The target is the UPF0102 protein HY074_12455 from a Deltaproteobacteria bacterium.

Target sequence: MEKKPDLKPGPSTRERGLAAELLVRRHLVAGGFAFIESNFYWKGGELDLIFLDQAGVLVFVEVRSAADDSAWLRYTVSGAKQRRLINTALRYRMIRDFARRLPYRFDMAWVEGTRVEHWKNVLMT

Starting minibinder sequence: GHLPPKNEEELRAYLDELGPELLRSLRRYARDTGDPDMTEEVINEIVADILAIQVEEFYEDQEAAQ

Backbone model:
Amino acid sequence: MEKKPDLKPGPSTRERGLAAELLVRRHLVAGGFAFIESNFYWKGGELDLIFLDQAGVLVFVEVRSAADDSAWLRYTVSGAKQRRLINTALRYRMIRDFARRLPYRFDMAWVEGTRVEHWKNVLMT
Amino acid sequence: GHLPPKNEEELRAYLDELGPELLRSLRRYARDTGDPDMTEEVINEIVADILAIQVEEFYEDQEAAQ
């Protein structure tokens, strides 16, 4: 059986990424998180979503979409990826003076369809 | 849903809701931890800084959507 893969898939990778981030933002805000900003970039690293939780902790949330990536995101998180996230977060805290005054952590959110799974404290810092 | 504000009136309403939420969370932090550096003055500075980010993001989004 021969496939005919001439057509582009649906929404672009950027569009799917933005949609997944909006779902996560809605989910966490409904859970009591206060949204701060998104898509902070520095030297090839990115912080997807940034929140303050109800206990006053600064939370950097990495967003993954199971529809676009392998289902086992924790198996693909390398030491290099962790170092990039940590370094980008340190830069964020240097640029955003308020961020240096707060405790912080890294969370992960998986998006599958419209379902969001939130995992707290996924990096050892 | 929680769509980004589309105009300045929505932005103002959003900030009026977000500000008290941030204050509550930061005051909880200060009470729960006893952090001596987390005074009311510092908390108000942090809230103002975060609200300013919302304003920056609003106008950046408006420019990108032209």

Every structure and binding outcome described here is a computational prediction, not a measurement.

Problem. The starting binder is the first working design, and its Asp49, in the second helix, rests against target Phe98. After Asp49 to Tyr, is it predicted to bind more or less avidly?

Solution. Far less avidly, it seems. Tyr49 touches target Arg96 and Phe98, but binder Ile53 loses Phe98, so the ring may displace a useful neighbor. Like every candidate that brings no predicted gain, this one is dropped.

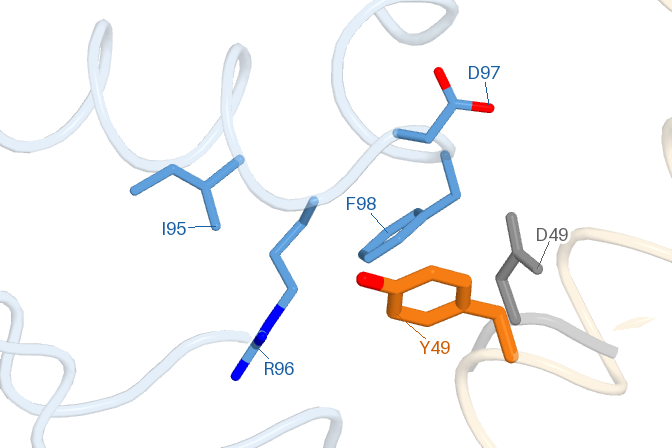
Asp49 to Tyr near target Arg96 and Phe98, with the old side chain gray, the new one orange and target residues blue. Here and below, any dashes link polar atoms that lie close in one sampled model; only those that persist from model to model count as bonds in the text.

Problem. Binder Leu18 touches target Ala34, Arg24 has no steady partner, and Gln54 hydrogen-bonds to the backbone of target Ile36. True or false: with Leu18 to Phe, Arg24 to Ala and Gln54 to Glu, predicted binding falls below the working design's.

Solution. True, by a wide margin, and no reliable binding arrangement emerges. Glutamate lacks glutamine's hydrogen-bond donor, but any of the three substitutions could be responsible.

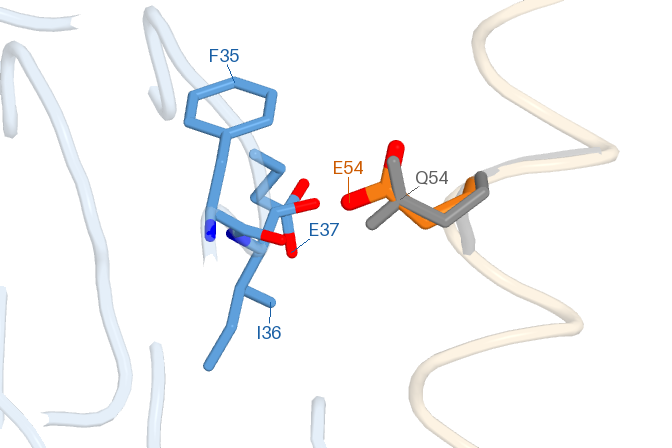
Gln54 to Glu, overlaid on the earlier pose, near target Ile36 and Glu37.

Problem. Binder Tyr29 contacts target Pro103, Gln54 bonds to target Ile36, and Glu57 lies against the like-charged target Glu37. Would Tyr29 to Trp, Gln54 to Trp and Glu57 to Asn make predicted binding worse or better?

Solution. Much worse, with the binder's placement uncertain. Any relief of charge repulsion may be outweighed by having to fit two bulky rings.

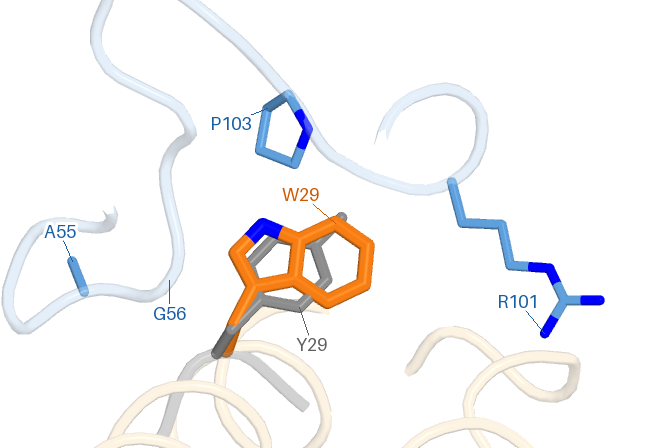
Tyr29 to Trp near target Gly56 and Pro103.

Problem. Binder His2 grazes target Arg25 and Val29, Ser25 meets target Gln54 and hydrogen-bonds to the Asp53 backbone, and Tyr29 touches target Pro103. Does a candidate with His2 to Gly, Ser25 to Ala and Tyr29 to Arg bind more tightly in the model?

Solution. Yes, and it becomes the working design. Gly2 forms a backbone hydrogen bond with target Arg25, and binder Leu3 gains target Arg26. Ala25 loses the serine's bond but keeps target Gln54, while Arg29 spans target Gly56 and Pro103. The broader contact may help, though no single substitution can be credited.

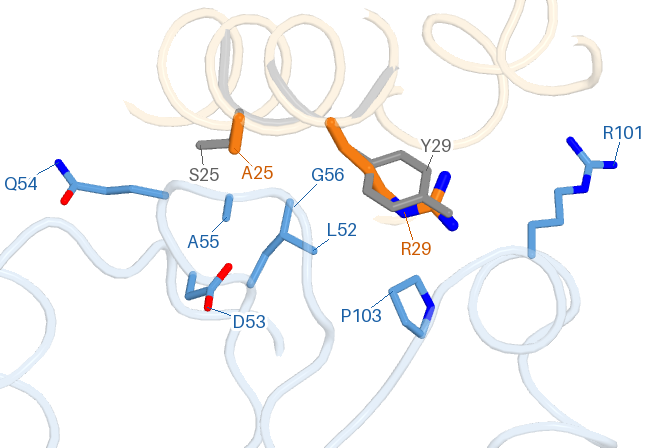
Ser25 to Ala and Tyr29 to Arg near target Asp53, Gln54, Gly56 and Pro103.

Problem. Binder Arg29 touches target Gly56 and Pro103, Ile46 touches target Phe98, Arg101 and Leu102, and Gln54 bonds to target Ile36. After Arg29 to Ser, Ile46 to Glu and Gln54 to Leu, is predicted binding more or less avid?

Solution. Far less avid, and the binder shifts. Ser29 and Glu46 both pair with target Arg101, but Glu46 also nears the negative target Asp97. Leu54 trades the backbone bond for contact with target Glu37, and binder Leu18 and Leu22 leave target Ala34. The new polar pairs apparently cannot offset these costs.

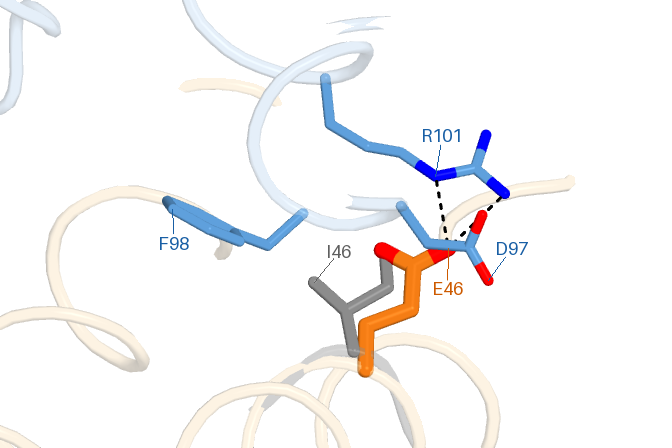
Ile46 to Glu near target Asp97, Phe98 and Arg101, with the old binder overlaid on the new pose.

Problem. Binder Leu26, in the first helix, lies against target Leu52. True or false: with Leu26 to Pro, the binder is expected to bind less well than the working design.

Solution. True, it is predicted to bind far less well. Pro26 still touches target Leu52, but binder Leu18 loses target Ala34. Proline lacks the backbone hydrogen a helix needs and probably distorts this one.

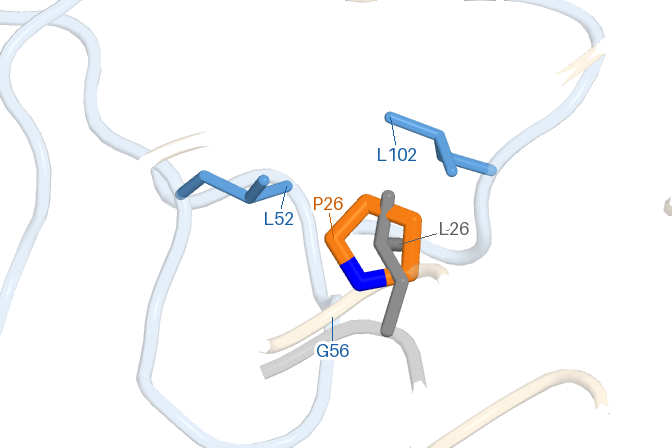
Leu26 to Pro near target Leu52.

Problem. Binder Gly2 bonds to target Arg25, Met38 brushes target Arg101, and Gln54 bonds to target Ile36. Would Gly2 to Trp, Met38 to Asp and Gln54 to Glu make modelled binding worse or better?

Solution. Much worse, with no dependable pose. Every candidate replacing binder Gln54 has fared poorly, which suggests its bond matters, although it is never changed alone.

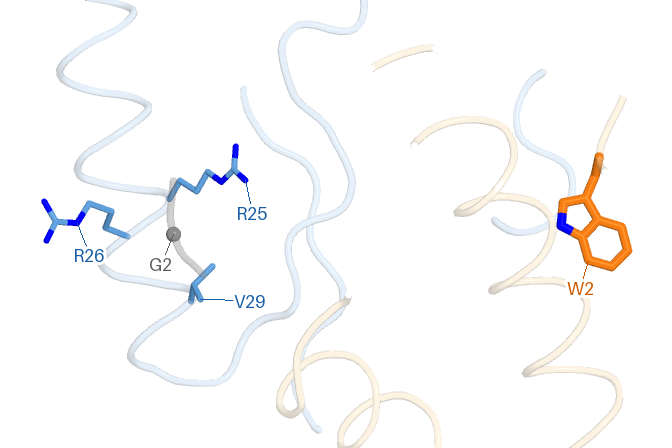
Gly2 to Trp, overlaid on the earlier pose, near target Arg25, Arg26 and Val29.

Problem. Binder Ala25 sits against target Gln54. Is the Ala25 to Gly candidate predicted to bind more tightly than the working design?

Solution. No, far less tightly. Gly25 only skims target Gln54, Ala55 and Gly56. Removing the methyl group probably costs both packing and helix stability.

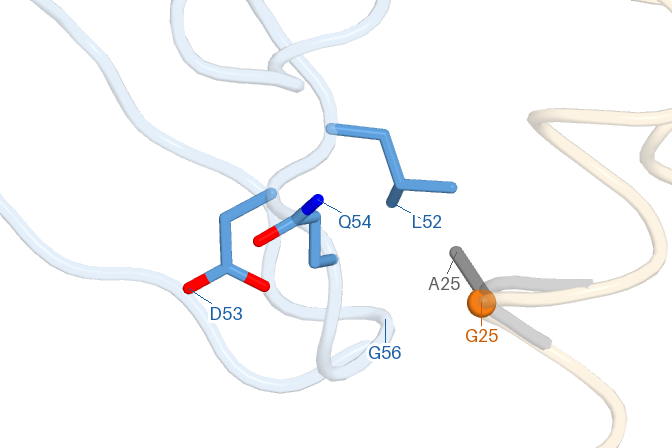
Ala25 to Gly near target Gln54 and Gly56.

Problem. Binder Arg29 reaches target Gly56 and Pro103. After Arg29 to Ile, is binding expected to be more or less avid?

Solution. Far less avid, it seems, and the model finds no convincing placement. A short, branched side chain may be unable to bridge these two target loops.

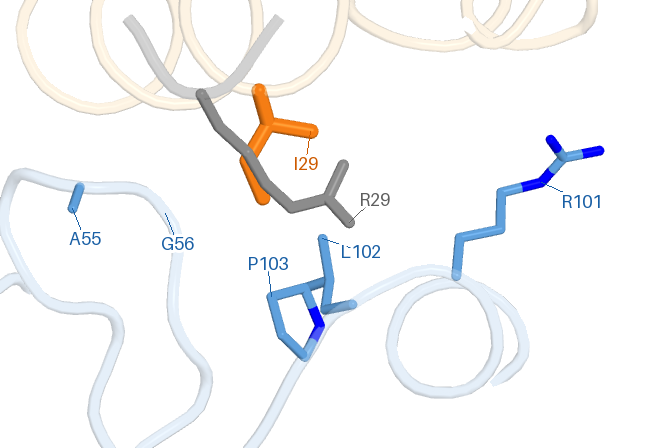
Arg29 to Ile near target Gly56 and Pro103.

Problem. Binder Gly1 grazes target Arg25 and Val29, Gly2 bonds to target Arg25, and Asp49 touches target Phe98. True or false: with Gly1 to Val, Gly2 to Glu and Asp49 to Ile, predicted binding no longer matches the working design's.

Solution. True, it falls far short. Ile49 keeps target Phe98, but the Gly2 bond disappears, and binder Leu3, Pro4 and Ile46 lose target Arg26, Arg25 and Arg101, respectively. A loosened N-terminal loop may be part of the cause.

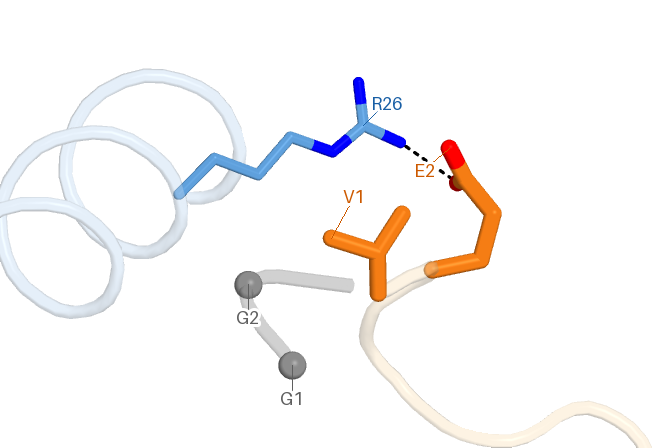
Gly1 to Val and Gly2 to Glu near target Arg26, with the old binder overlaid on the new pose.

Problem. Binder Ala25 contacts target Gln54. Hypothetically, would Ala25 to Phe make the binder worse or better?

Solution. Neither; predicted binding is about the same, so Ala25 stays. Phe25 covers target Ala34, Leu52, Asp53 and Gln54, but binder Leu22 loses Ala34. The ring fits, yet gain and loss may cancel.

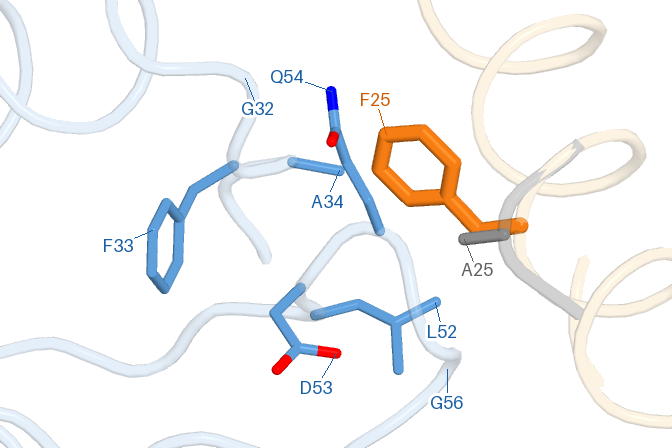
Ala25 to Phe near target Ala34, Leu52, Asp53 and Gln54.

Problem. Binder Arg28, in the first helix, lightly touches target Gln54 and Ala55. Does the Arg28 to Gln candidate bind more tightly in the model?

Solution. No, less tightly. Gln28 brushes only target Gln54. Arginine's reach or charge may help, but such faint contacts explain little.

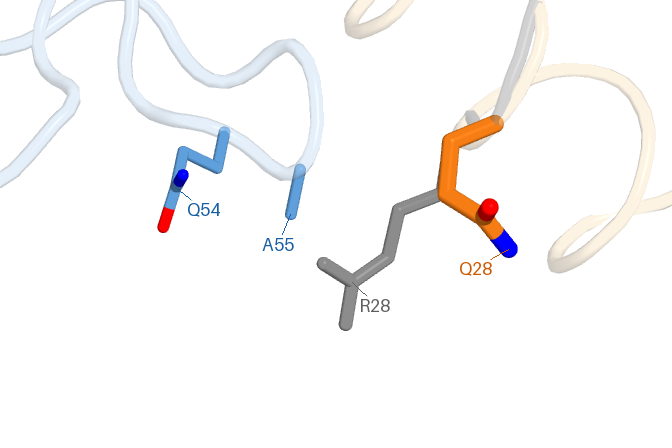
Arg28 to Gln near target Gln54 and Ala55.

Problem. Binder Glu21 skims target Phe33 and Ala34, Leu26 meets target Leu52, and Glu45 forms a salt bridge with target Arg101. After Glu21 to Asp, Leu26 to Asn and Glu45 to Asp, is predicted binding more or less avid?

Solution. Far less avid. Asp21 has no steady partner, Asn26 hardly reaches target Leu52, and Asp45 loses the salt bridge. Shorter acids and a polar group facing leucine plausibly loosen both helices.

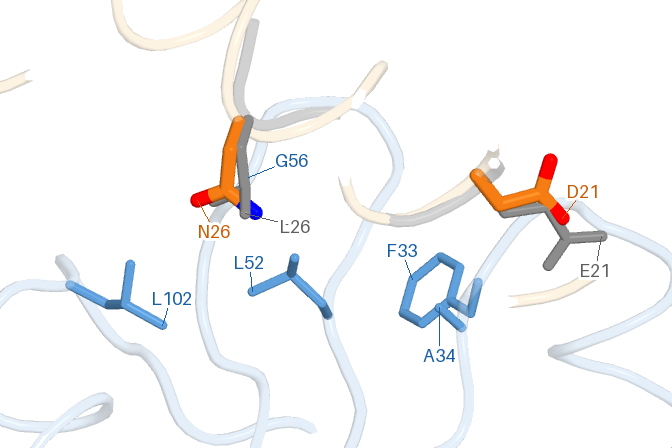
Leu26 to Asn and Glu21 to Asp near target Phe33, Ala34 and Leu52.

Problem. Binder Arg29 lies across target Gly56 and Pro103. True or false: with Arg29 to Ala, the binder is expected to bind less well than the working design.

Solution. True, far less well. Ala29 keeps target Gly56 but misses Pro103, and binder Arg28 settling on target Ala55 does not compensate. As with isoleucine, reach seems to be lacking.

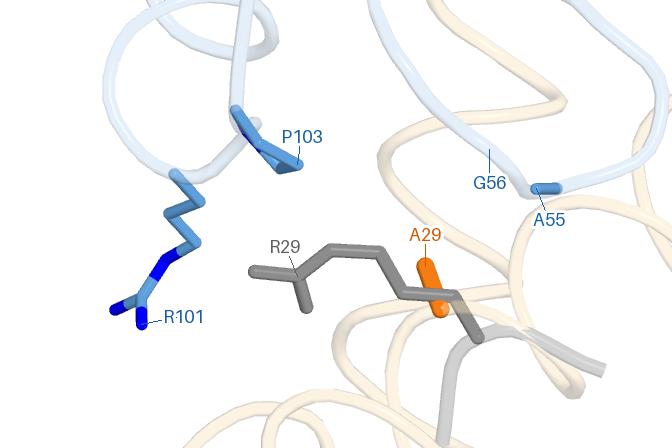
Arg29 to Ala near target Gly56 and Pro103.

Problem. Binder Tyr14 hydrogen-bonds to target Arg25, Ala25 touches target Gln54, and Glu45 pairs with target Arg101. Would Tyr14 to Phe, Ala25 to Asp and Glu45 to Arg make computed binding worse or better?

Solution. Much worse. Asp25 keeps target Gln54, but Phe14 has no hydroxyl for the bond, and Arg45, now positive like its former partner, makes no steady contact. Both losses may contribute.

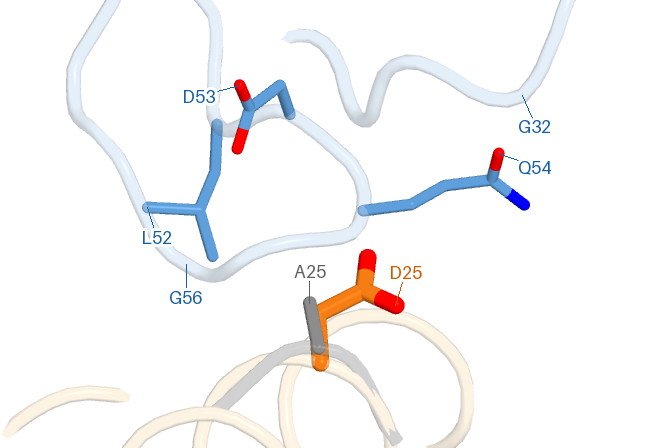
Ala25 to Asp near target Asp53 and Gln54.

Problem. Binder Gly2 bonds to target Arg25, Leu3 touches target Arg26, and Ile53 touches target Glu37, Arg96 and Phe98. With Gly2 to Arg, Leu3 to Gly and Ile53 to Val, is the candidate predicted to bind more tightly?

Solution. No, far less tightly. Arg2 and Gly3 find no steady partners, binder Tyr14 loses its bond, and Val53 swaps target Phe98 for Ile36. A new salt bridge from binder Glu56 to target Arg96 apparently cannot make up for this.

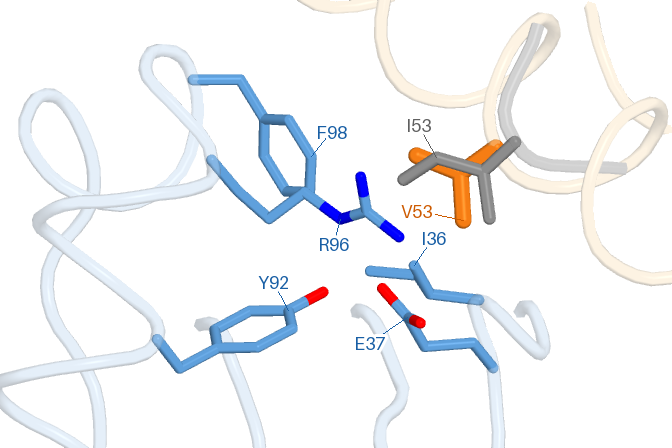
Ile53 to Val near target Ile36, Glu37, Arg96 and Phe98.

Problem. Binder Glu21, in the first helix, grazes target Phe33 and Ala34. After Glu21 to Thr, is predicted binding more or less avid?

Solution. More avid, it seems, and this becomes the working design. Thr21 only brushes target Gly32 and Ala34, so contacts do not explain the gain. A small, neutral side chain may suit this edge better than an acid.

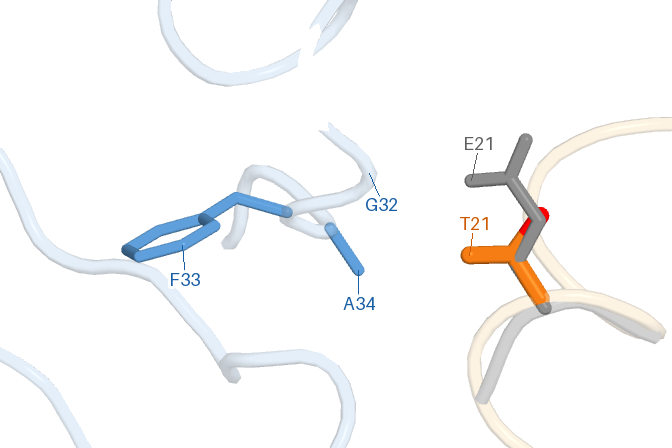
Glu21 to Thr near target Gly32, Phe33 and Ala34.

The best design carries His2 to Gly, Glu21 to Thr, Ser25 to Ala and Tyr29 to Arg. It is predicted to bind far better than the start, with a confidently modelled interface.

Final sequence: GGLPPKNEEELRAYLDELGPTLLRALRRRARDTGDPDMTEEVINEIVADILAIQVEEFYEDQEAAQ

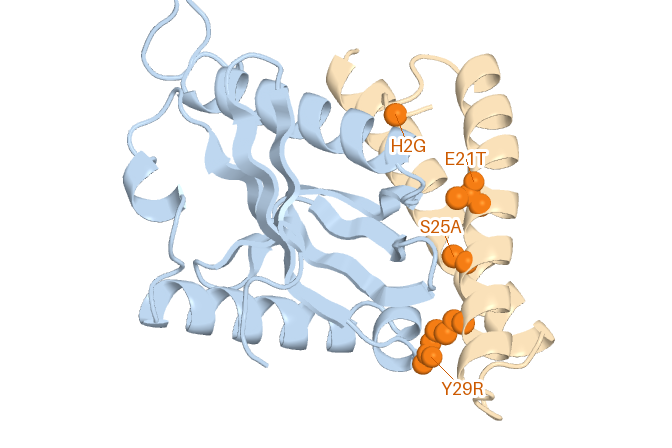
The final complex, with the target pale blue, the binder pale orange and the substituted side chains as orange spheres.

Against this target, the predictions favor a hydrophobic face spread over two helices. Binder Leu18, Leu22 and Leu26 cover target Ala34 and Leu52, while Ile46, Ile50 and Ile53 surround target Phe98. They also favor long Arg29 reaching target Gly56 and Pro103, Arg28 beside it, neutral Thr21, and alanine or phenylalanine at binder position 25.

The polar anchors appear worth keeping, though they were changed only in combinations: binder Gly2 and Tyr14 to target Arg25, Glu45 to target Arg101, and Gln54 to the target Ile36 backbone. In the binder, the predictions argue against glycine at 25, proline at 26, short side chains at 29 and tyrosine at 49, and they show that added contacts need not help when a neighbor's are lost.